# Mutating a minibinder against a tyrosine recombinase

The target is a tyrosine-type recombinase/integrase from an Acidobacteriota bacterium, possibly just one domain of it. Enzymes in this family cut and rejoin DNA.

Target sequence: MPTESSKTIDQNAKNFLTTSEMKKFLAAARKSRHGVRNFCLMLTAYRHGLRVSELVDIRLKDLDLETGRLYVRRLKGSLSTHQPIEGDELRAIRAWLRERENYPNSSSNYLYLSERGPMTRQSINYLVEQTGKRAKLNFKVNPHMLRHSTGYYLANKGCDTRLIQDYLGHKNITHTVRYTRTAAHRFEGLWR

The starting binder, 87 residues long: DDDDDDKDLLKLMKKLKKEVKKEKSDGDSKAVDTAFDVFDSVKSGEFNDKSLQKLLDLIEAFETNKEYNPDVKFLAFQAFDFWMDAL

Predicted complex (target, then binder):
Amino acid sequence: MPTESSKTIDQNAKNFLTTSEMKKFLAAARKSRHGVRNFCLMLTAYRHGLRVSELVDIRLKDLDLETGRLYVRRLKGSLSTHQPIEGDELRAIRAWLRERENYPNSSSNYLYLSERGPMTRQSINYLVEQTGKRAKLNFKVNPHMLRHSTGYYLANKGCDTRLIQDYLGHKNITHTVRYTRTAAHRFEGLWR
Amino acid sequence: DDDDDDKDLLKLMKKLKKEVKKEKSDGDSKAVDTAFDVFDSVKSGEFNDKSLQKLLDLIEAFETNKEYNPDVKFLAFQAFDFWMDAL
């Protein structure tokens, strides 16, 4: 039995999900009313360590489904990268794209849509929180935690800190090494 | 502002470290040292991978042993979140 040393300590101050918690979270997303979209969206956010602003900004042209690559555009001053899309995520994206064809705004260039148009940051925040509740996690989930969970996974896989920094698009040091740091082959196998 | 929040968290973390060490649990004391090794490594700009791995091993142990001191768990989580935020 853990000892309660102070009631002022918030054990929910954790800002990441463990691998077992992430599995519950993604399973809950799949079972939701828009489960194909929500699973794909949450999986994309997690696999690529996306900020919510980056997730809503993904364009169809950023996907290369033939080679299994995603161009991850990061916020200004951050390192943008090409990242591999593994088979399970690729299947999720293809399933979403088929369903997306039936949305009234399917001509949009944005990957993730609601029935009212491209998804907003507010909609994603709400969706992530509701998915955490459905997963019966003992803490509130927000999109930033999905990105921290990416870091937690990669660190546990034994990736060095520089690789994780570049994958997550933390601020660049110099432009002279940018091309070698951004190539998708550098990140092959991370999610296998 | 964010600077004031960080100073409050650091103060709490140092207070909890002292409280855990007073209880003279060798395992809890070592776990707290593991967390602070990562925290201090990040503050110095080092990002020591060996220290991080020890912290990750500790956090993974929480999944299999639910009898851990909650203060130790809190400190370990904060060290990892600090590493992520500084990364």

The site combines the target's N-terminal stretch, around Ile9 to Phe16, with the helices and loops from His144 to Lys171. The binder meets it mainly with helices 3 and 4. All structures and outcomes here come from computation, not experiment. Each mutant is built from, and compared with, the incumbent, the best binder so far.

## Phe74→Asn

Phe74→Asn improves predicted binding and becomes the incumbent. In helix 4, Phe74 lies against target Ile9 and Ala13, while the smaller, polar asparagine keeps only Ala13. Binder Asp81 gains contact with target His148, but binder Gln78 loses a hydrogen bond. A large hydrophobe seems unnecessary here, though the contacts don't clearly explain the gain.

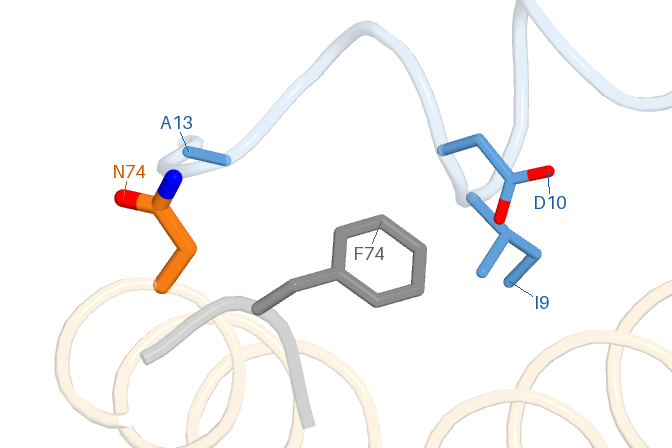
Phe74→Asn, with the old side chain gray, the new one orange, and target Ile9, Asp10 and Ala13 blue. Only one of the repeated predictions is pictured each time, with dashes for its possible hydrogen bonds; some don't hold up in repeat predictions, and the text doesn't count them.

## Phe80→Trp

With Phe80→Trp, the complex is likely far looser, and the model cannot place the binder reliably. Phe80, in helix 4, nestles against target Phe16 and Tyr152. Tryptophan's double ring is probably too bulky for that aromatic patch.

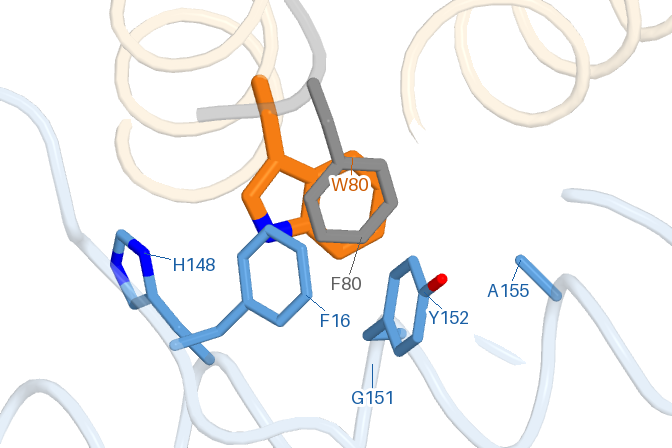
Phe80→Trp near target Phe16, His148 and Tyr152.

## Asn74→Met + Trp83→Ser + Leu87→Ser

Predicted affinity falls steeply with Asn74→Met + Trp83→Ser + Leu87→Ser, leaving no trustworthy pose. In the incumbent, Trp83 rests on target Thr161, and the terminal Leu87 covers target Thr161, Ile164 and Gln165. The serines remove much nonpolar surface, although Met74, replacing a contact with target Ala13, could also contribute.

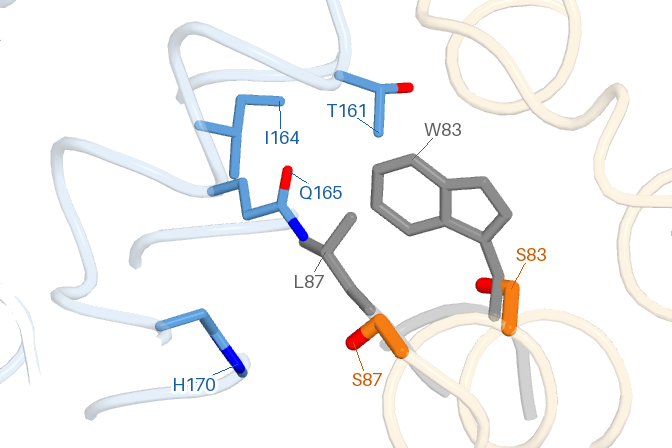
Leu87→Ser and Trp83→Ser, laid onto the earlier pose, near target Thr161, Ile164, Gln165 and His170.

## Glu60→Asn + Asp71→Asn

Glu60→Asn + Asp71→Asn strengthens predicted binding, and both are kept. In helix 3, Glu60 only grazes target Tyr152, whereas Asn60 hydrogen-bonds to target Tyr152 and Asn156. In helix 4, Asn71 reaches target Ile9, where Asp71 has no steady partner. Neutral amides can both donate and accept hydrogen bonds and are easier to bury than acids, so either could be helping.

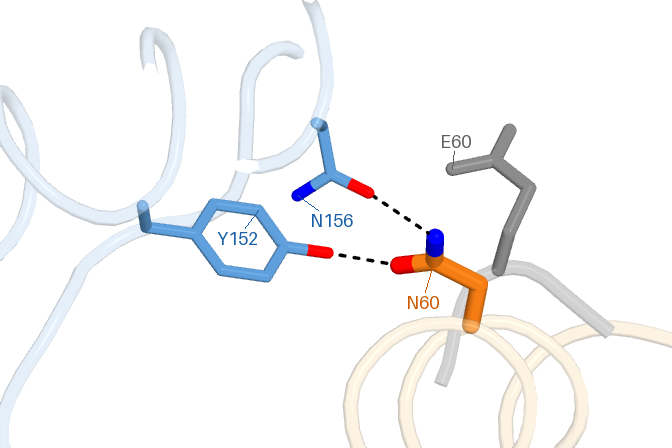
Glu60→Asn beside target Tyr152 and Asn156.

## Trp83→Ser

Trp83→Ser alone likely makes a much looser complex, with no dependable placement. Losing this helix 4 ring from target Thr161 is thus enough to account for the earlier triple mutant's result. Serine presumably leaves too much empty space.

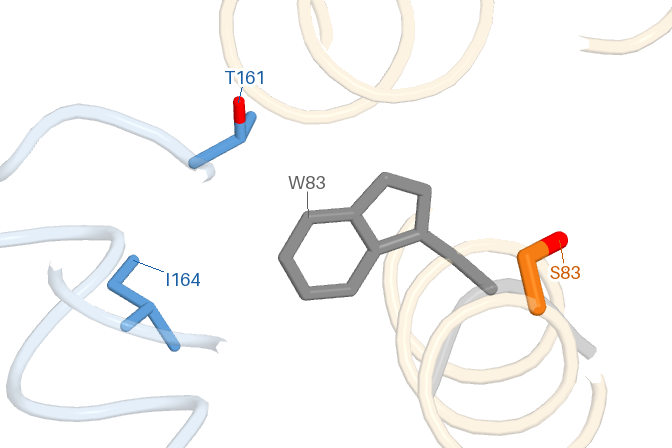
Trp83→Ser beside target Thr161 and Ile164.

## Leu56→Tyr + Gln78→Ile

Leu56→Tyr + Gln78→Ile brings a large decline in expected affinity, and the pose becomes uncertain. Leu56, in helix 3, fits against target Tyr152, Ala155 and Asn156, while Gln78 touches target Ala13. Tyrosine may not fit leucine's space, but the isoleucine cannot be ruled out.

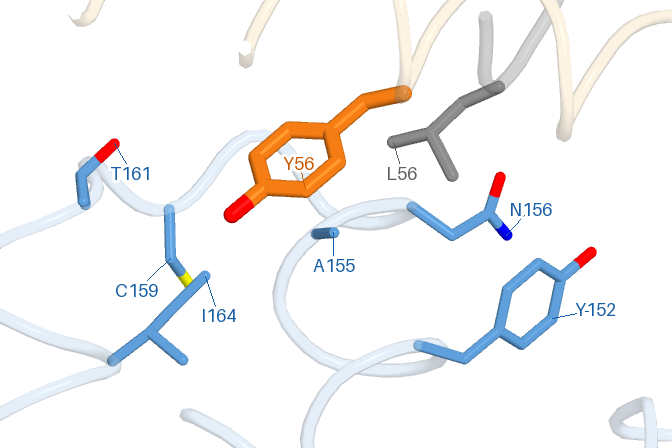
Leu56→Tyr near target Tyr152, Ala155, Asn156 and Thr161.

## Lys22→Glu

Lys22→Glu leaves predicted binding about the same, so the incumbent stays. Neither side chain at this helix 1 position makes steady target contact, which may be why reversing the charge matters so little.

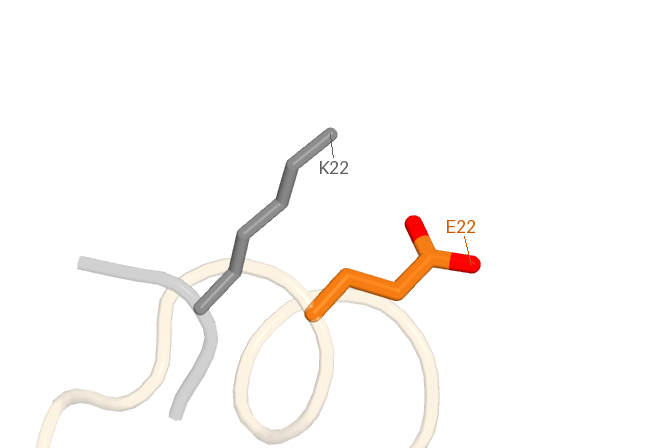
Lys22→Glu, with no target residue close enough to draw.

## Ile59→Ala + Asn71→Arg

The complex carrying Ile59→Ala + Asn71→Arg is likely far looser, and its arrangement is unresolved. Ile59 only brushes target Phe16 and Tyr152, but shrinking it may undermine helix 3's packing. Alternatively, a long, charged arginine may sit badly where Asn71 meets the hydrophobic target Ile9.

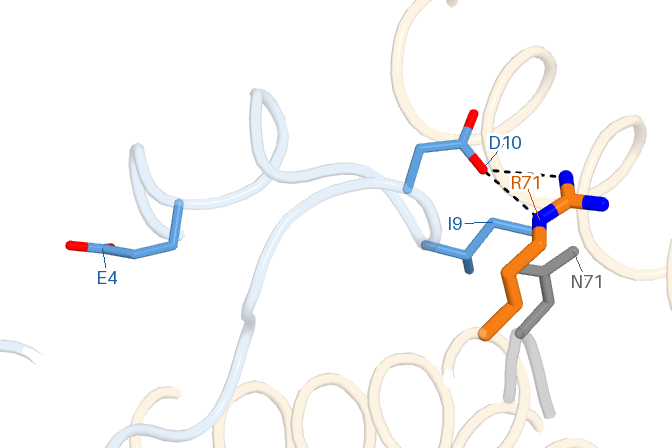
Asn71→Arg near target Glu4, Ile9 and Asp10.

## Lys15→Asn + Phe80→Tyr + Asp81→His

Expected affinity declines with Lys15→Asn + Phe80→Tyr + Asp81→His. Tyr80 keeps phenylalanine's partners and hydrogen-bonds to the backbone of target His148 and Tyr152. His81 retains the hydrogen bond to target Asn15 but loses the one to His148. Binder position 15 stays off the interface. Burying tyrosine's hydroxyl may cost more than its bonds repay, though no mutation is isolated.

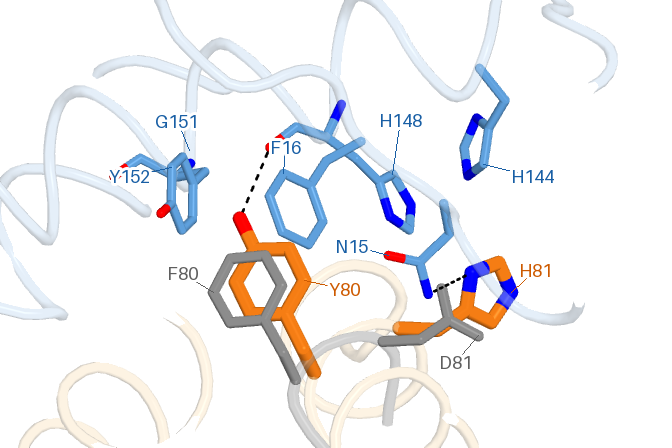
Phe80→Tyr and Asp81→His among target Asn15, Phe16, His148 and Tyr152.

## Phe47→Tyr + Leu56→Gly + Asn60→Asp

Phe47→Tyr + Leu56→Gly + Asn60→Asp greatly weakens predicted binding, and no reliable pose emerges. Glycine strips away Leu56's packing and tends to destabilize helices. Aspartate cannot donate hydrogen bonds to target Tyr152 or Asn156 as an amide can. Tyrosine adds a hydroxyl to the loop residue resting on target Thr161. Any of these could hurt.

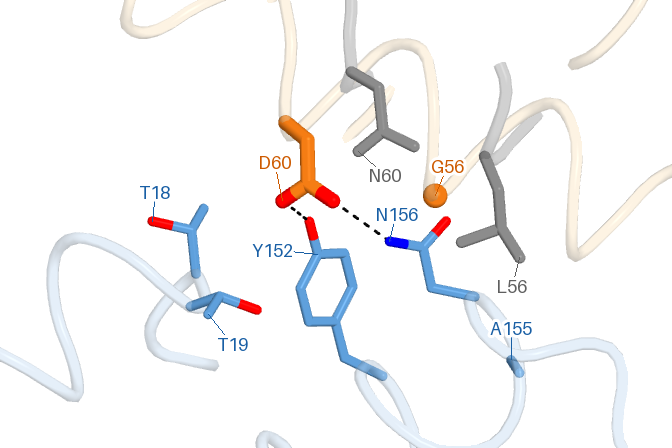
Asn60→Asp and Leu56→Gly near target Tyr152, Ala155 and Asn156.

## Glu19→Asp + Gln53→Glu + Leu56→Phe

With Glu19→Asp + Gln53→Glu + Leu56→Phe, the complex is likely much looser. The binder shifts: Phe56 keeps target Ala155 but trades Tyr152 and Asn156 for Thr161, and binder Phe47 loses its hold on that threonine. Binder position 53 only skims the target before and after, and position 19 stays clear. The larger ring plausibly drives the displacement.

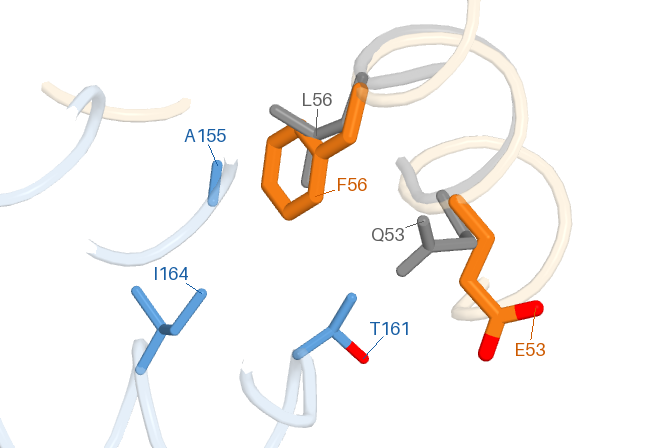
Leu56→Phe and Gln53→Glu near target Ala155, Thr161 and Ile164, with the old binder laid onto the new pose.

## Leu56→Glu + Phe77→Tyr + Asp85→Leu

Predicted affinity drops sharply with Leu56→Glu + Phe77→Tyr + Asp85→Leu, and the binder has no settled placement. Glutamate puts a charge in leucine's packed spot. In helix 4, tyrosine adds polarity where Phe77 meets target Ala13, Lys14 and Phe16, and leucine cannot make Asp85's hydrogen bonds to target His144 and His148. Their individual costs are unknown.

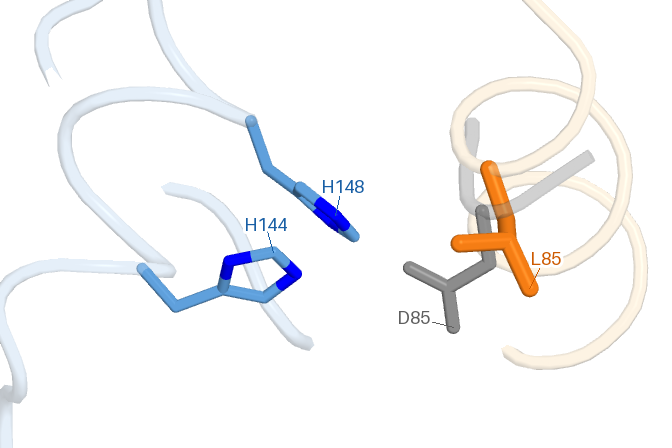
Asp85→Leu, laid onto the earlier pose, beside target His144 and His148.

## Leu12→Tyr + Lys15→Tyr + Phe80→Thr

Leu12→Tyr + Lys15→Tyr + Phe80→Thr makes predicted binding far weaker, with no credible pose. In helix 1, Leu12 only grazes target Ile9 and Lys15 has no steady contact. The likelier cause is threonine, probably too small to replace Phe80 against target Phe16 and Tyr152.

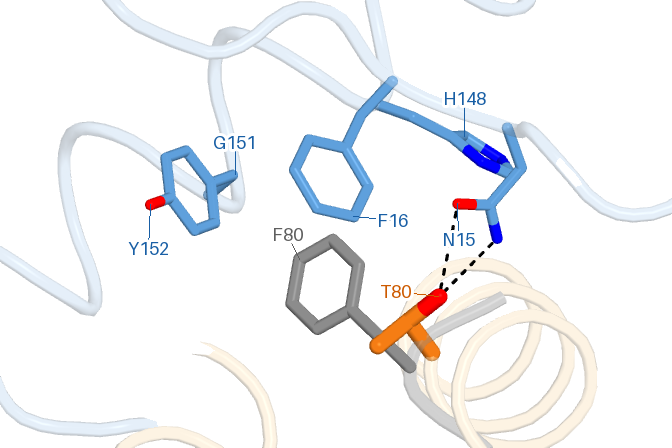
Phe80→Thr near target Phe16, His148 and Tyr152.

## Thr34→Ile + Asp49→Thr + Gln53→His

The complex with Thr34→Ile + Asp49→Thr + Gln53→His is likely tighter, making this the new incumbent. In helix 3, Thr49 preserves aspartate's hydrogen bonds to target Thr161 while removing a negative charge beside target Asp160. Where Gln53 merely brushes target Ala155, His53 lies against target Gly158 and hydrogen-bonds to the Cys159 backbone. Ile34, in helix 2, stays off the interface. Less repulsion and better loop coverage are both plausible explanations.

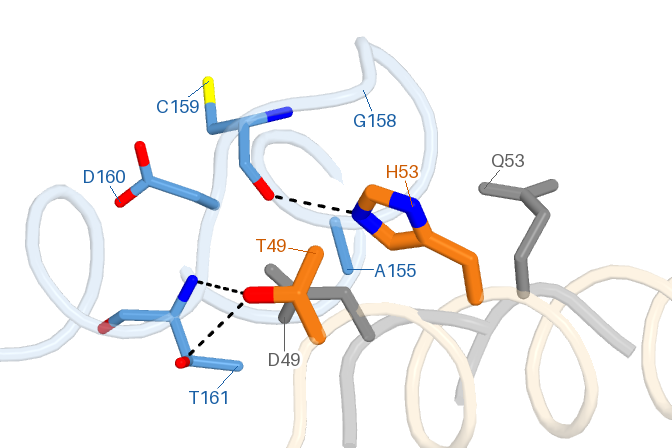
Asp49→Thr and Gln53→His along target Gly158, Cys159, Asp160 and Thr161.

## Glu19→His + Asn74→His

Glu19→His + Asn74→His causes a large fall in expected affinity. In the incumbent, Asn74 hydrogen-bonds to the backbone of target Asp10 and Gln11 and touches Ala13. His74 keeps Gln11 and gains Asn12 but loses Asp10 and Ala13. Since binder position 19 makes no steady contact, the bulkier ring at 74 is the likelier cause.

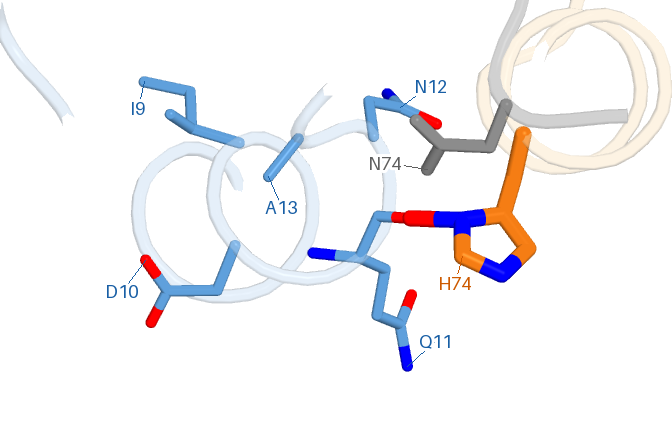
Asn74→His beside target Asp10, Gln11, Asn12 and Ala13.

## Asp3→Glu

Asp3→Glu leaves predicted binding essentially unchanged and is not kept. It swaps one acid for another at the start of helix 1, where neither engages the target.

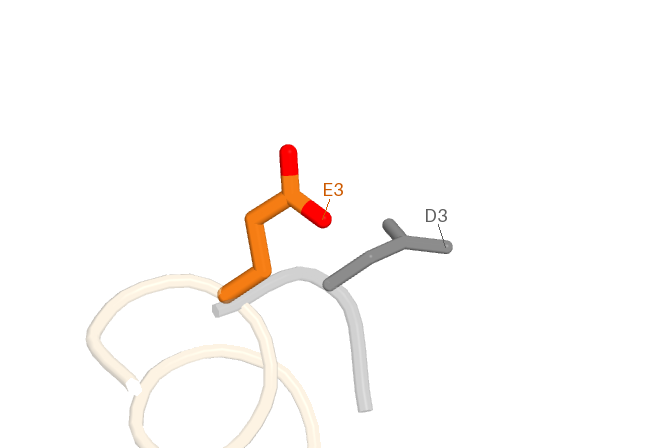
Asp3→Glu, with no target residue near enough to show.

## Leu12→Glu + Asp81→Asn + Leu87→Val

Leu12→Glu + Asp81→Asn + Leu87→Val likely tightens the complex, and all three carry forward. Glu12 gives up leucine's packing on target Thr8 and Ile9, only grazing Thr8. Asn81 stays against target His148 but exchanges hydrogen bonds to Asn15 and His148 for one to the Ala13 backbone. The smaller Val87 still covers target Gln165, Leu168 and His170. Shedding a charge at 81 may help, but the contacts offer no clear explanation.

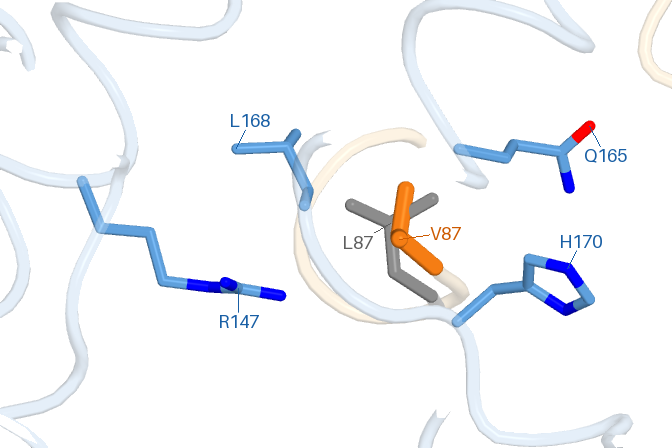
Leu87→Val among target Arg147, Gln165, Leu168 and His170.

## The final design

That last mutant is the best overall. It is predicted to bind far better than the start, with a confidently modelled interface.

Final sequence: DDDDDDKDLLKEMKKLKKEVKKEKSDGDSKAVDIAFDVFDSVKSGEFNTKSLHKLLDLINAFETNKEYNPNVKNLAFQAFNFWMDAV

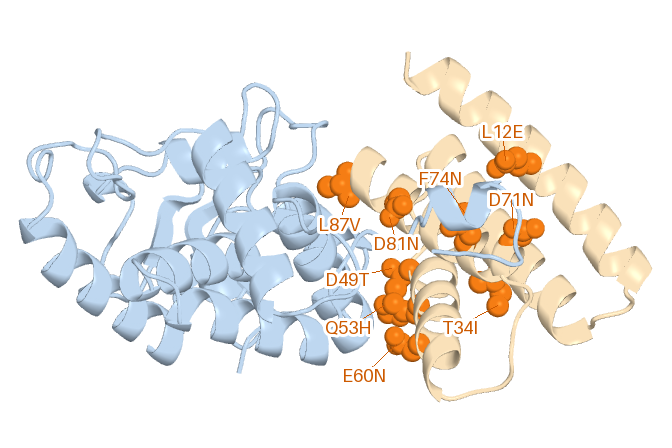
The final complex, with the target pale blue, the binder pale orange and side chains that differ from the start as orange spheres.

## What this target wants

The predictions favor a closely fitted nonpolar core. The firmest evidence is for binder Phe80 against target Phe16 and Tyr152, and binder Trp83 against target Thr161, Ile164 and Gln165. Leucine looks best at binder position 56, although every replacement came with other mutations. Binder Phe47, Ile59, Phe77, Met84 and Val87 extend this packing.

Around the core, the predictions favor neutral polar side chains on the binder: Asn74 by target Ala13 and, on evidence from combined mutations, Thr49 and His53 along the target's Gly158 to Thr161 stretch, Asn60 by target Tyr152 and Asn156, Asn71 by target Thr8 and Asn81 by target His148. Binder Asp85 is an acid with suitable partners, target His144 and His148.

The predictions disfavor enlarging or shrinking binder positions 56 and 80, cutting back Trp83, and placing bulky side chains at 74. Swaps at the non-contacting positions 3 and 22 are expected to offer little.